# Side-chain changes in a minibinder against a lachrymatory-factor synthase-like protein

The target was a lachrymatory-factor synthase-like protein from *Cryptomeria japonica*.

Target sequence: MDDQKKWHGCVKKSTKSSAHSIWKLSADFINVQKYAAHLIACEHVEGEINAVRCVRLCRGPELWAKEKLVAIDPLNYSYTYQVIDCNFGIEGYTATFNVHNPGDGDGEGNIEWRFEVDANKSCAEEELVMLISSKLEQMIHGLDEIATIHEP

Starting binder: MDPFEVFRESWRRLQRIQEREGRVPFEVALEAIERLVEAAPPGEGAARRVLFMASMFLGMHSPAAVRENEGRIRAVLRRLRERA

Modelled complex:
């Protein structure tokens, strides 16, 4: 059906911090508020902490989302999660985070953050993709800022 | 004015401040949120979209500032429901 069409996006950014340092922060699934400044709380609500099927409740002042960890690969610094419930009207959101050391370039780590989301009648594809991409860019900024503070 | 255009303009401006200074001053971020709320048309769908856009500006300053000013942020965002 046309309503089940998926829209896709990908954010790629270099970081000042190493891929390992970025991974240590991002893999701590239930503590996303440490680098996502729009959140005032993150609570573990289901599953084994930071393992597959872990559910986190992320809350801001008026926004919330429940997010489920559906895959994690610590050897390749990658995890996949889904928004399973939220109050801001997106459906079918799945995202995969990855960080690696490319060996080249100006930064230490290279983040690739890919997502898909159900097409939405209330907005254009480009608008929703830009909004989600902008959110992920903010989170990358926060990750790199926090990881840099903790790196000698 | 279209809320997405308000968002896009404010986002670019605040992103430059963030790149230059590391963080956007809270009052500047709150002002951007207020402009976005004022641009919102009536309706719950529009309110949800604007709420999502507004959350982007919250991420451009420290978590401490968001927590310290939670009441002010909620007051501005709740105007979306009153105008919906």
């Amino acid at each position: 059906m046309d309503d089940q069409k998926k829209w896709h996006g990908c954010v790629k950014k270099s970081t000042k911090s190493s891929a390992h340092s970025i991974w240590k922060l991002s893999a701590d699934f239930i503590n996303v508020q440490k680098y996502a400044a729009h959140l005032i709380a993150c609570e573990h609500v289901e599953g084994e902490i930071n393992a597959v099927r872990c559910v986190r409740l992320c809350r801001g002042p008026e926004l919330w989302a429940k997010e489920k960890l559906v895959a994690i690969d610590p050897l390749n610094y990658s995890y996949t999660y889904q928004v399973i419930d939220c109050n801001f009207g997106i459906e079918g959101y799945t995202a995969t985070f990855n960080v690696h050391n490319p060996g080249d370039g100006d930064g230490e780590g290279n983040i690739e953050w890919r997502f898909e989301v159900d097409a939405n009648k209330s907005c254009a594809e480009e608008e929703l993709v830009m909004l989600i991409s902008s959110k992920l860019e903010q989170m990358i900024h926060g990750l790199d800022e926090i990881a840099t503070i903790h790196e000698p | 004015m279209d809320p997405f255009e308000v968002f896009r303009e404010s986002w670019r401006r605040l992103q430059r401040i963030q790149e230059r200074e590391g963080r956007v001053p809270f009052e500047v971020a709150l002002e951007a949120i207020e402009r976005l709320v004022e641009a919102a048309p009536p309706g719950e769908g529009a309110a949800r979209r604007v709420l999502f856009m507004a959350s982007m500006f919250l991420g451009m300053h420290s978590p401490a500032a968001v927590r310290e000013n939670e009441g002010r942020i909620r007051a501005v965002l709740r105007r979306l429901r009153e105008r919906a």

No binder was made or tested; all structures and binding outcomes are computed predictions.

## p.Phe7Ile and p.Arg49Lys

Together, p.Phe7Ile and p.Arg49Lys were predicted to be a large setback for binding and were rejected. In the starting binder, Phe7 in helix 1 rested on target Leu131, and Arg49 in helix 3 hydrogen-bonded to the backbone of target Ser122. The variant could not be placed reliably on the target, and the effects of its changes could not be separated.

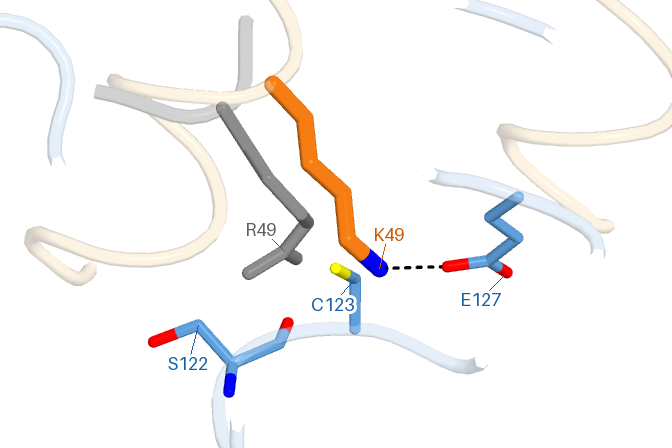
The p.Arg49Lys change near target Ser122, Cys123 and Glu127, with the old side chain gray, the new one orange and target residues blue. In every panel, a dashed line is a polar contact in that particular model; the text goes by what most predictions agree on, which may be fewer bonds.

## p.Glu19Asp

Predicted binding after p.Glu19Asp remained comparable, so the starting design stayed. Neither acid at this helix 1 position made lasting contact with the target, which probably made the shortening harmless. Elsewhere, binder Arg49 gained a salt bridge to target Glu127, while binder Gln15 lost its hydrogen bond to target Glu137.

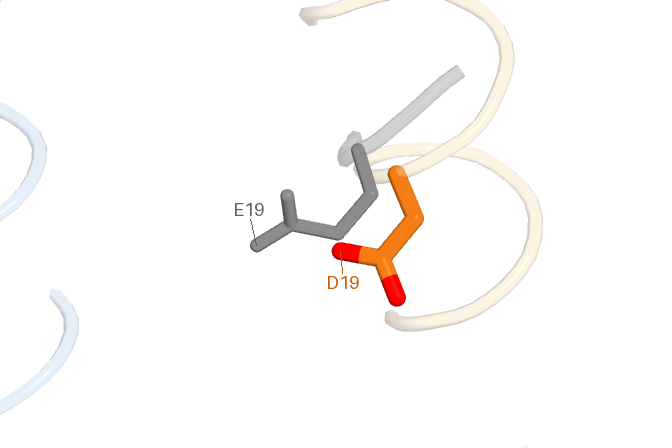
The p.Glu19Asp change, with no target residue near enough to draw.

## p.Gln15Lys

The p.Gln15Lys variant outperformed the starting design in predicted binding and became the best design so far. In binder helix 1, glutamine's hydrogen bond to target Glu137 gave way to a salt bridge from lysine. Pairing opposite charges may have helped in this setting, although that did not establish a need for charge here.

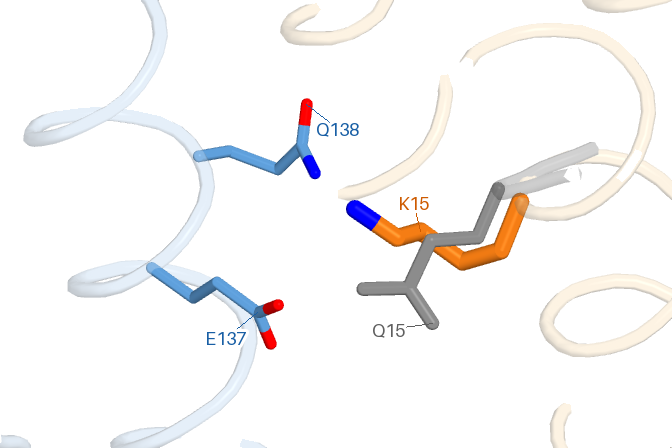
The p.Gln15Lys change near target Glu137 and Gln138.

## p.Phe7Glu

The p.Phe7Glu change counted as a large loss for predicted binding and was discarded. Binder Phe7 had lain against target Leu131, whereas glutamate found no stable partner. A carboxylate is probably a poor cover for this hydrophobic patch. Binder Phe4 and Trp11 also lost packing on target Met130 and Gln138, respectively, and a new salt bridge from binder Arg8 to target Glu127 apparently could not compensate.

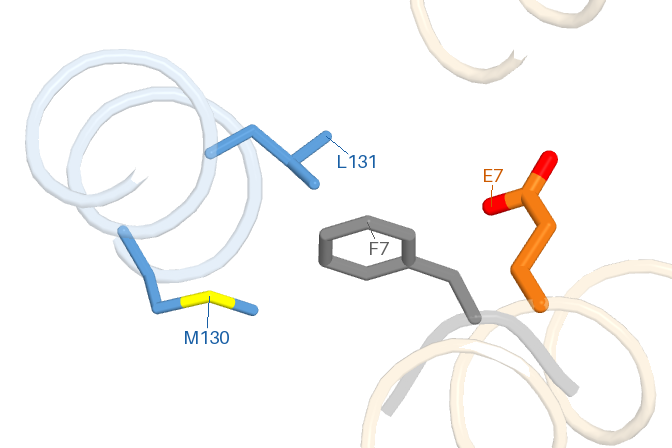
The p.Phe7Glu change near target Met130 and Leu131.

## p.Trp11Tyr

Predicted binding improved greatly after p.Trp11Tyr, and the change was kept. In binder helix 1, tryptophan had packed against target Ser134 and Gln138. Tyrosine still lay against Ser134 and formed hydrogen bonds to target Glu137 and Gln138. Its hydroxyl suited these polar neighbors, but the gain may have come from removing the bulky indole.

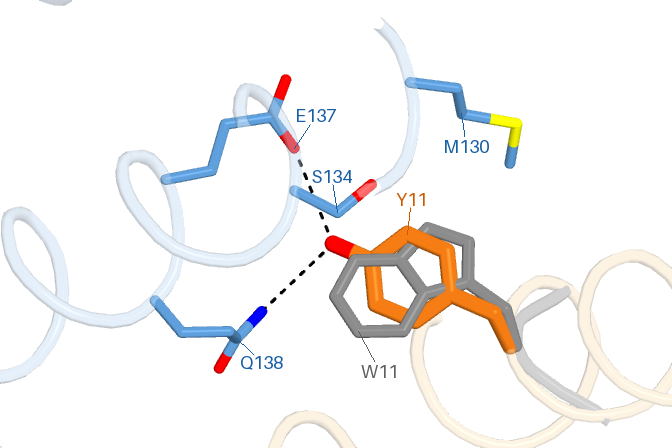
The p.Trp11Tyr change near target Met130, Ser134, Glu137 and Gln138.

## p.Met56Ile

The p.Met56Ile variant surpassed the best design so far in predicted binding and replaced it. Methionine in binder helix 3 had touched target Ser134, Lys135 and Gln138. Isoleucine kept Ser134 and Lys135 but exchanged Gln138 for Leu131. Its compact, β-branched shape may have fitted this face of the target helix better than a long, flexible chain.

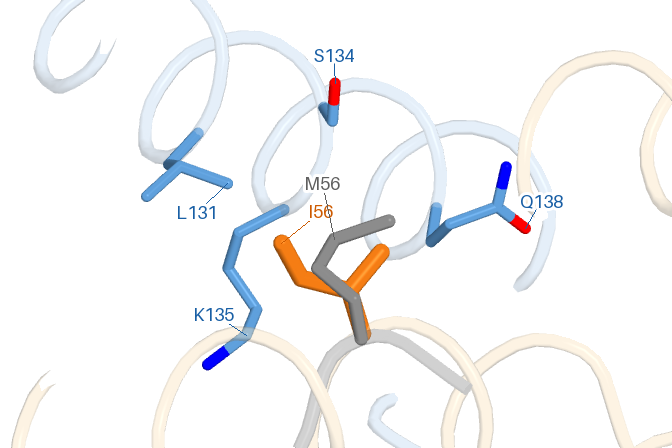
The p.Met56Ile change near target Leu131, Ser134, Lys135 and Gln138.

## p.Leu51Ala and p.His61Gln

The combination of p.Leu51Ala and p.His61Gln was a winner for predicted binding, and both changes were carried forward. In binder helix 3, Leu51 had packed on target Glu62 and Leu63; alanine retained only Leu63. Binder loop residue 61 merely grazed target Ala37 before and after.

Nearby, binder Phe52 gained target Leu63 and lost Ile90, while binder Arg49 traded its hydrogen bond to target Ser122 for a salt bridge with Glu127. The interface may have settled differently, but neither change could be credited alone.

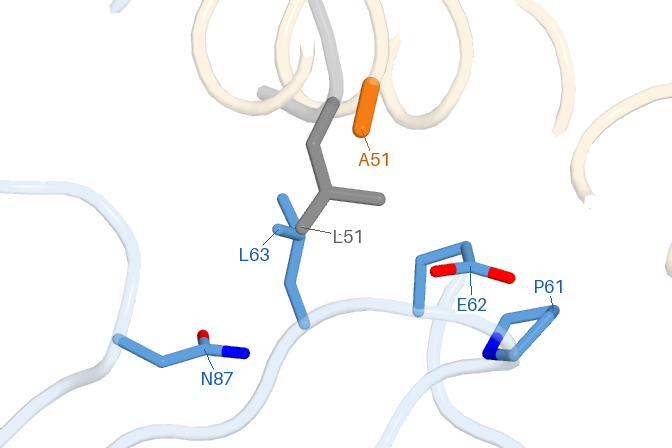
The p.Leu51Ala change near target Pro61, Glu62, Leu63 and Asn87.

## p.Phe7Tyr

Predicted binding after p.Phe7Tyr was about the same, and phenylalanine was retained. Binder Phe7 had covered target Met130 and Leu131. Tyrosine kept Leu131 and hydrogen-bonded to target Ser134, while binder Tyr11 lost its bond to that residue's backbone. In contrast to glutamate, tyrosine preserved the aromatic ring, which probably explained the tolerance.

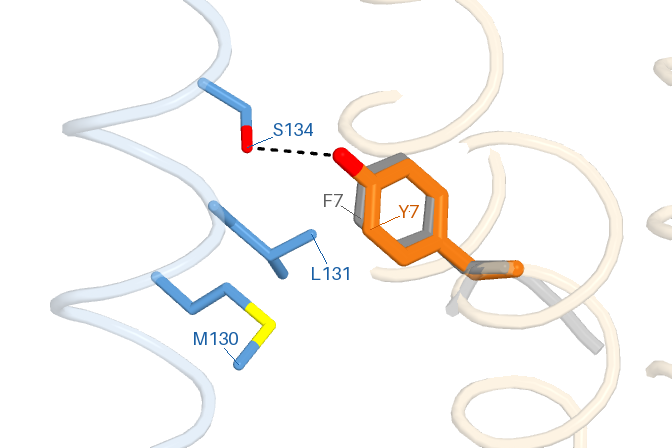
The p.Phe7Tyr change near target Met130, Leu131 and Ser134.

## p.Arg74Trp

The p.Arg74Trp variant paralleled the best design so far in predicted binding and was not adopted. Arginine in binder helix 4 had packed on target Pro61 and hydrogen-bonded to its backbone. Tryptophan gave up that bond but lay against target Pro61 and Glu62, suggesting that nonpolar contact with this loop was sufficient.

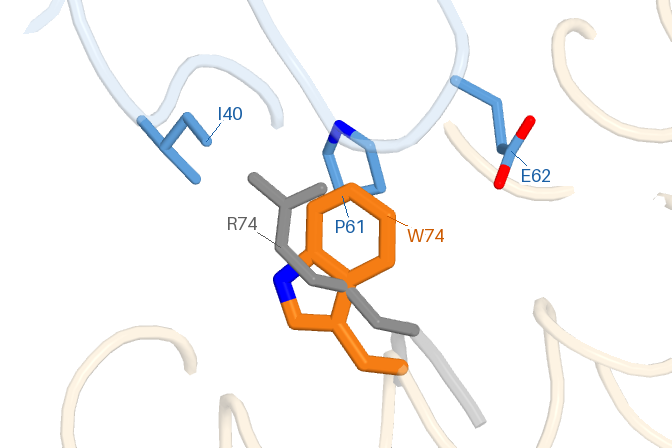
The p.Arg74Trp change near target Ile40, Pro61 and Glu62.

## p.Tyr11Leu

The p.Tyr11Leu change was judged neutral for predicted binding, and tyrosine stayed. Binder Tyr11 had hydrogen-bonded to target Glu137, Gln138 and the Ser134 backbone, whereas leucine only brushed target Met130 and Ser134. The contacts did not explain why this cost so little. The earlier gain may have owed more to removing tryptophan than to adding hydrogen bonds.

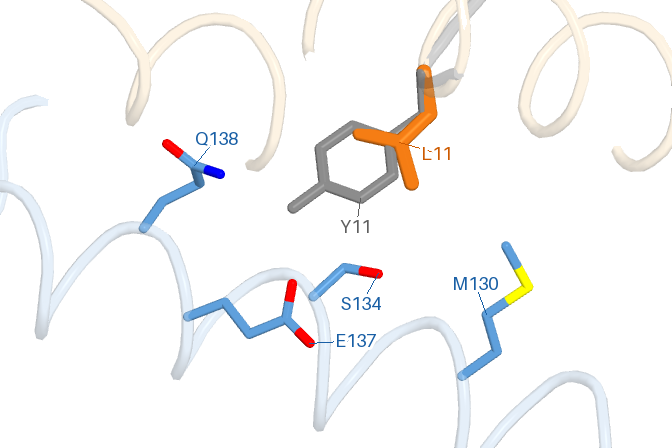
The p.Tyr11Leu change near target Met130, Ser134, Glu137 and Gln138.

## p.Lys15Gly and p.Gly59Leu

Predicted binding remained comparable after p.Lys15Gly with p.Gly59Leu, and neither was kept. Glycine at binder position 15 removed the salt bridge to target Glu137, along with a close approach to the like-charged target Lys13. In binder helix 3, Gly59 had scarcely reached the target, whereas leucine packed against target Ala36, His38, Lys135, Gln138 and Met139. Binder Phe52 meanwhile lost target Ile132. Gains and losses may have cancelled, or each may have been small.

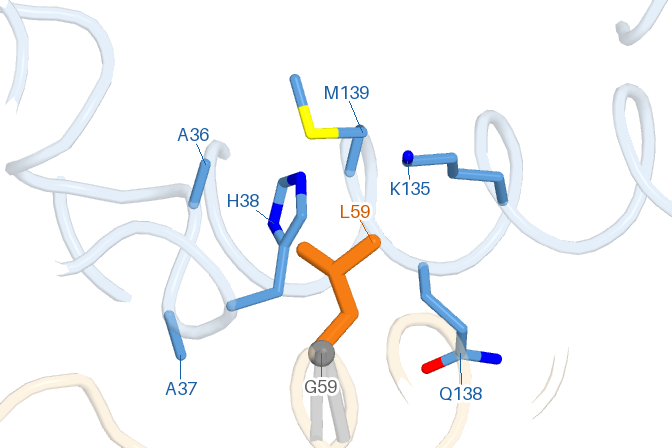
The p.Gly59Leu change near target Ala36, Ala37, His38, Lys135, Gln138 and Met139.

## p.Arg48Tyr and p.Ala51Phe

The variant with p.Arg48Tyr and p.Ala51Phe matched the best design so far in predicted binding and was set aside. In binder helix 3, Arg48 had bound target Glu62 through a salt bridge and a backbone hydrogen bond, and leaned on target Phe88. Tyrosine instead packed on target Leu63, Asn87 and Phe88. Binder Phe51 reached target Glu62 as well as Leu63. Aromatic packing may have replaced the polar bonds, and position 51 evidently did not have to be small.

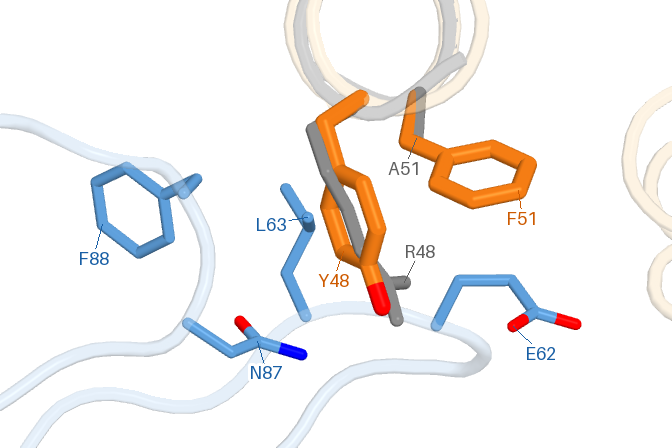
The p.Arg48Tyr and p.Ala51Phe changes near target Glu62, Leu63, Asn87 and Phe88.

## p.Arg74Leu

The p.Arg74Leu change also rated as neutral for predicted binding, so arginine remained. Leucine preserved the binder's packing on target Pro61 without the backbone hydrogen bond. As with tryptophan, neither that bond nor a positive charge appeared necessary.

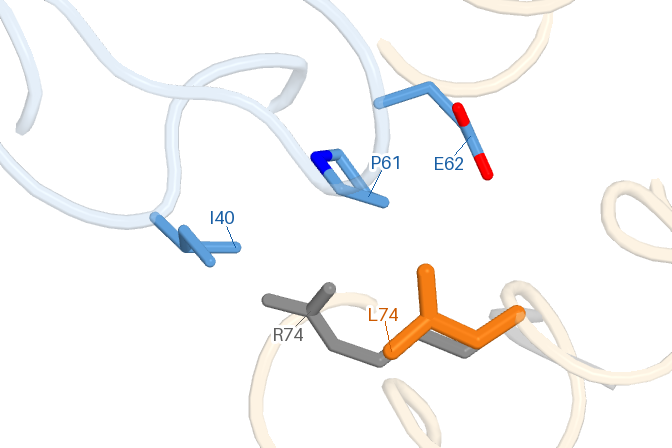
The p.Arg74Leu change near target Ile40, Pro61 and Glu62.

## p.Ile73Ala

Predicted binding after p.Ile73Ala held about level, and the change was not kept. Isoleucine in binder helix 4 had rested on target Pro61, which alanine hardly reached. Binder Leu58 and Arg74 also covered that proline, perhaps making this contact dispensable.

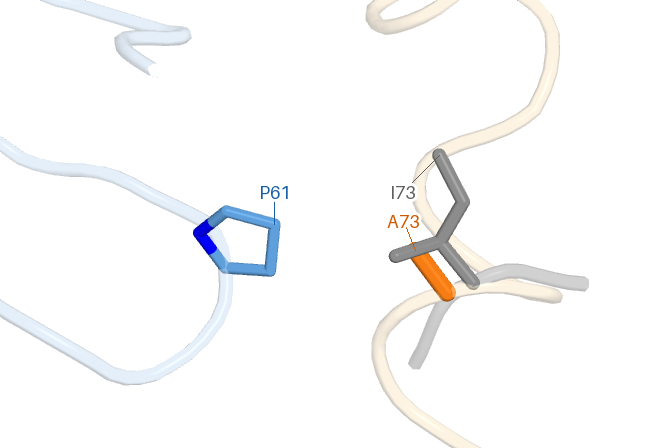
The p.Ile73Ala change near target Pro61.

## p.Ile56Leu and p.Leu77Met

The variant with p.Ile56Leu and p.Leu77Met underperformed the best design so far in predicted binding and was rejected. Binder Leu56 kept isoleucine's contacts with target Leu131, Ser134 and Lys135, and its backbone hydrogen-bonded to target Gln138. In helix 4, binder Met77 touched target Glu62 just as leucine had.

In helix 1, however, binder Tyr11 lost hydrogen bonds to target Ser134 and Glu137, and binder Gln18 lost its bond to target Gln138. Different branching at position 56 may have disturbed the fit, but p.Leu77Met could also have been responsible.

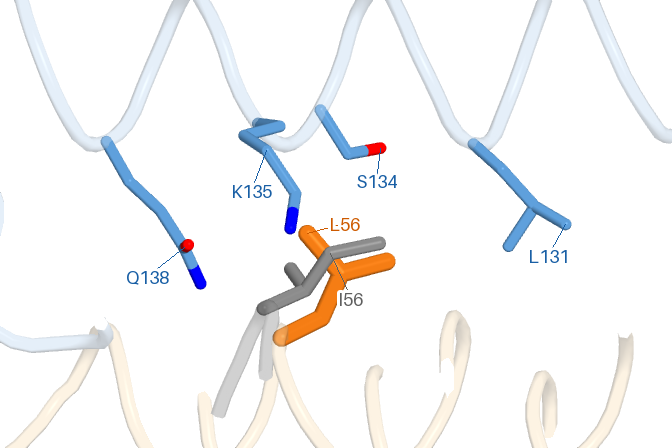
The p.Ile56Leu change near target Leu131, Ser134, Lys135 and Gln138.

## p.Arg49Asp and p.Ser55Gln

Taken together, p.Arg49Asp and p.Ser55Gln were neutral for predicted binding and were not adopted. In binder helix 3, Asp49 gave up arginine's salt bridge to target Glu127 and only skimmed target Leu131. Binder Gln55 packed on target His38 in place of serine's hydrogen bond to target Lys135. Tolerance of this charge reversal suggested that position 7 was the likelier culprit when p.Phe7Ile was paired with p.Arg49Lys.

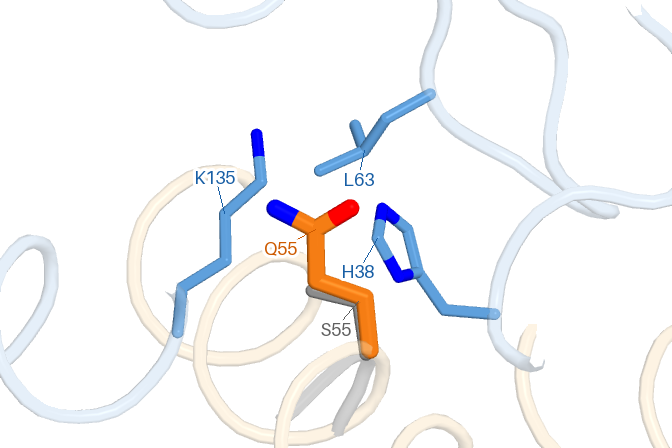
The p.Ser55Gln change near target His38, Leu63 and Lys135.

## p.Lys15Ala

Predicted binding remained comparable after p.Lys15Ala, and lysine stayed. Alanine at this binder position made no persistent target contact, losing both the attraction to target Glu137 and the possible repulsion from target Lys13. These may have offset each other. Despite lysine's earlier advantage over glutamine, its salt bridge appeared dispensable in this design.

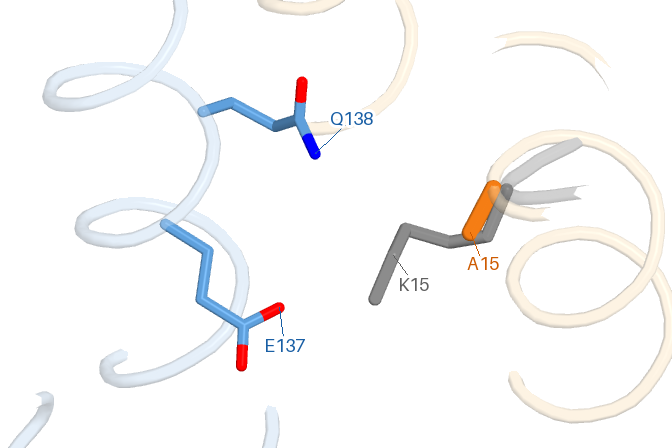
The p.Lys15Ala change near target Glu137 and Gln138.

## p.Val66Leu

The p.Val66Leu variant ran level with the best design so far in predicted binding and was not retained. Both side chains in binder helix 4 packed on target Ala37. Binder Leu58 lost target His38 and Pro61, while binder Leu77 gained Pro61. The larger side chain seemed to redistribute packing without improving it.

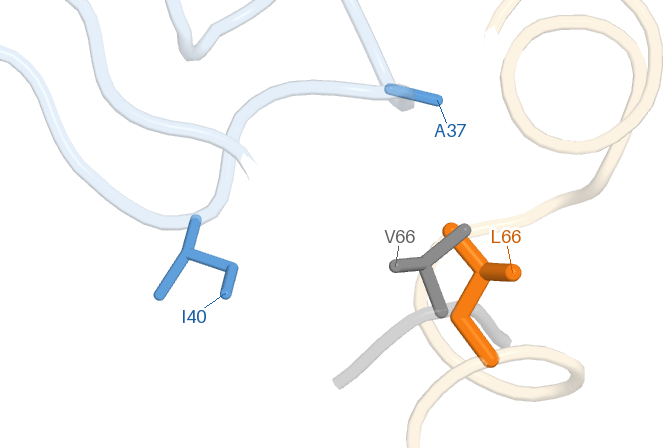
The p.Val66Leu change near target Ala37 and Ile40.

## What the predictions favor

The best design overall carried p.Trp11Tyr, p.Gln15Lys, p.Leu51Ala, p.Met56Ile and p.His61Gln. It was predicted to bind far better than the starting design, with a confidently modelled interface.

Final binder: MDPFEVFRESYRRLKRIQEREGRVPFEVALEAIERLVEAAPPGEGAARRVAFMASIFLGMQSPAAVRENEGRIRAVLRRLRERA

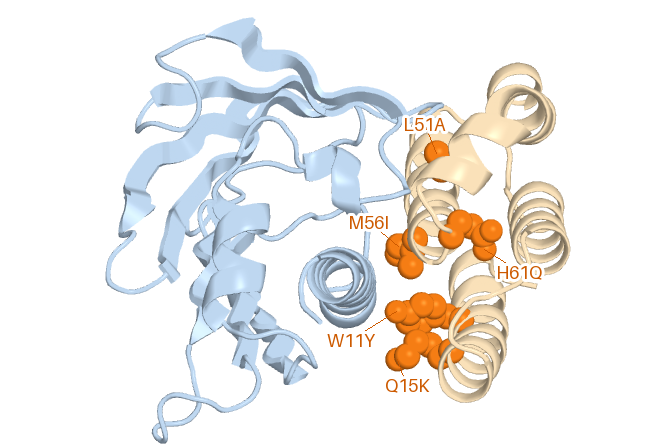
The final complex, with the target pale blue, the binder pale orange and the changed side chains as orange spheres.

The predictions favored hydrophobic cover of the target helix around Leu131, supplied by binder Phe4, Phe7, Phe52, Met53 and Ile56. Binder position 7 did best with phenylalanine or tyrosine, and position 56 with isoleucine. Binder Phe52 also spanned target Leu63 and Phe88, although it was never varied.

Beside target Ser134, Glu137 and Gln138, the predictions favored tyrosine at binder position 11, with leucine comparable. Lysine was preferred to glutamine at binder position 15, but alanine later served about as well. Binder positions 48, 51, 66, 73 and 74, facing the target's loops, tolerated varied side chains without a predicted gain from added bulk.

The predictions argued most strongly against glutamate at binder position 7 and tryptophan at position 11. They also disfavored methionine at position 56, p.Phe7Ile paired with p.Arg49Lys, and p.Ile56Leu paired with p.Leu77Met.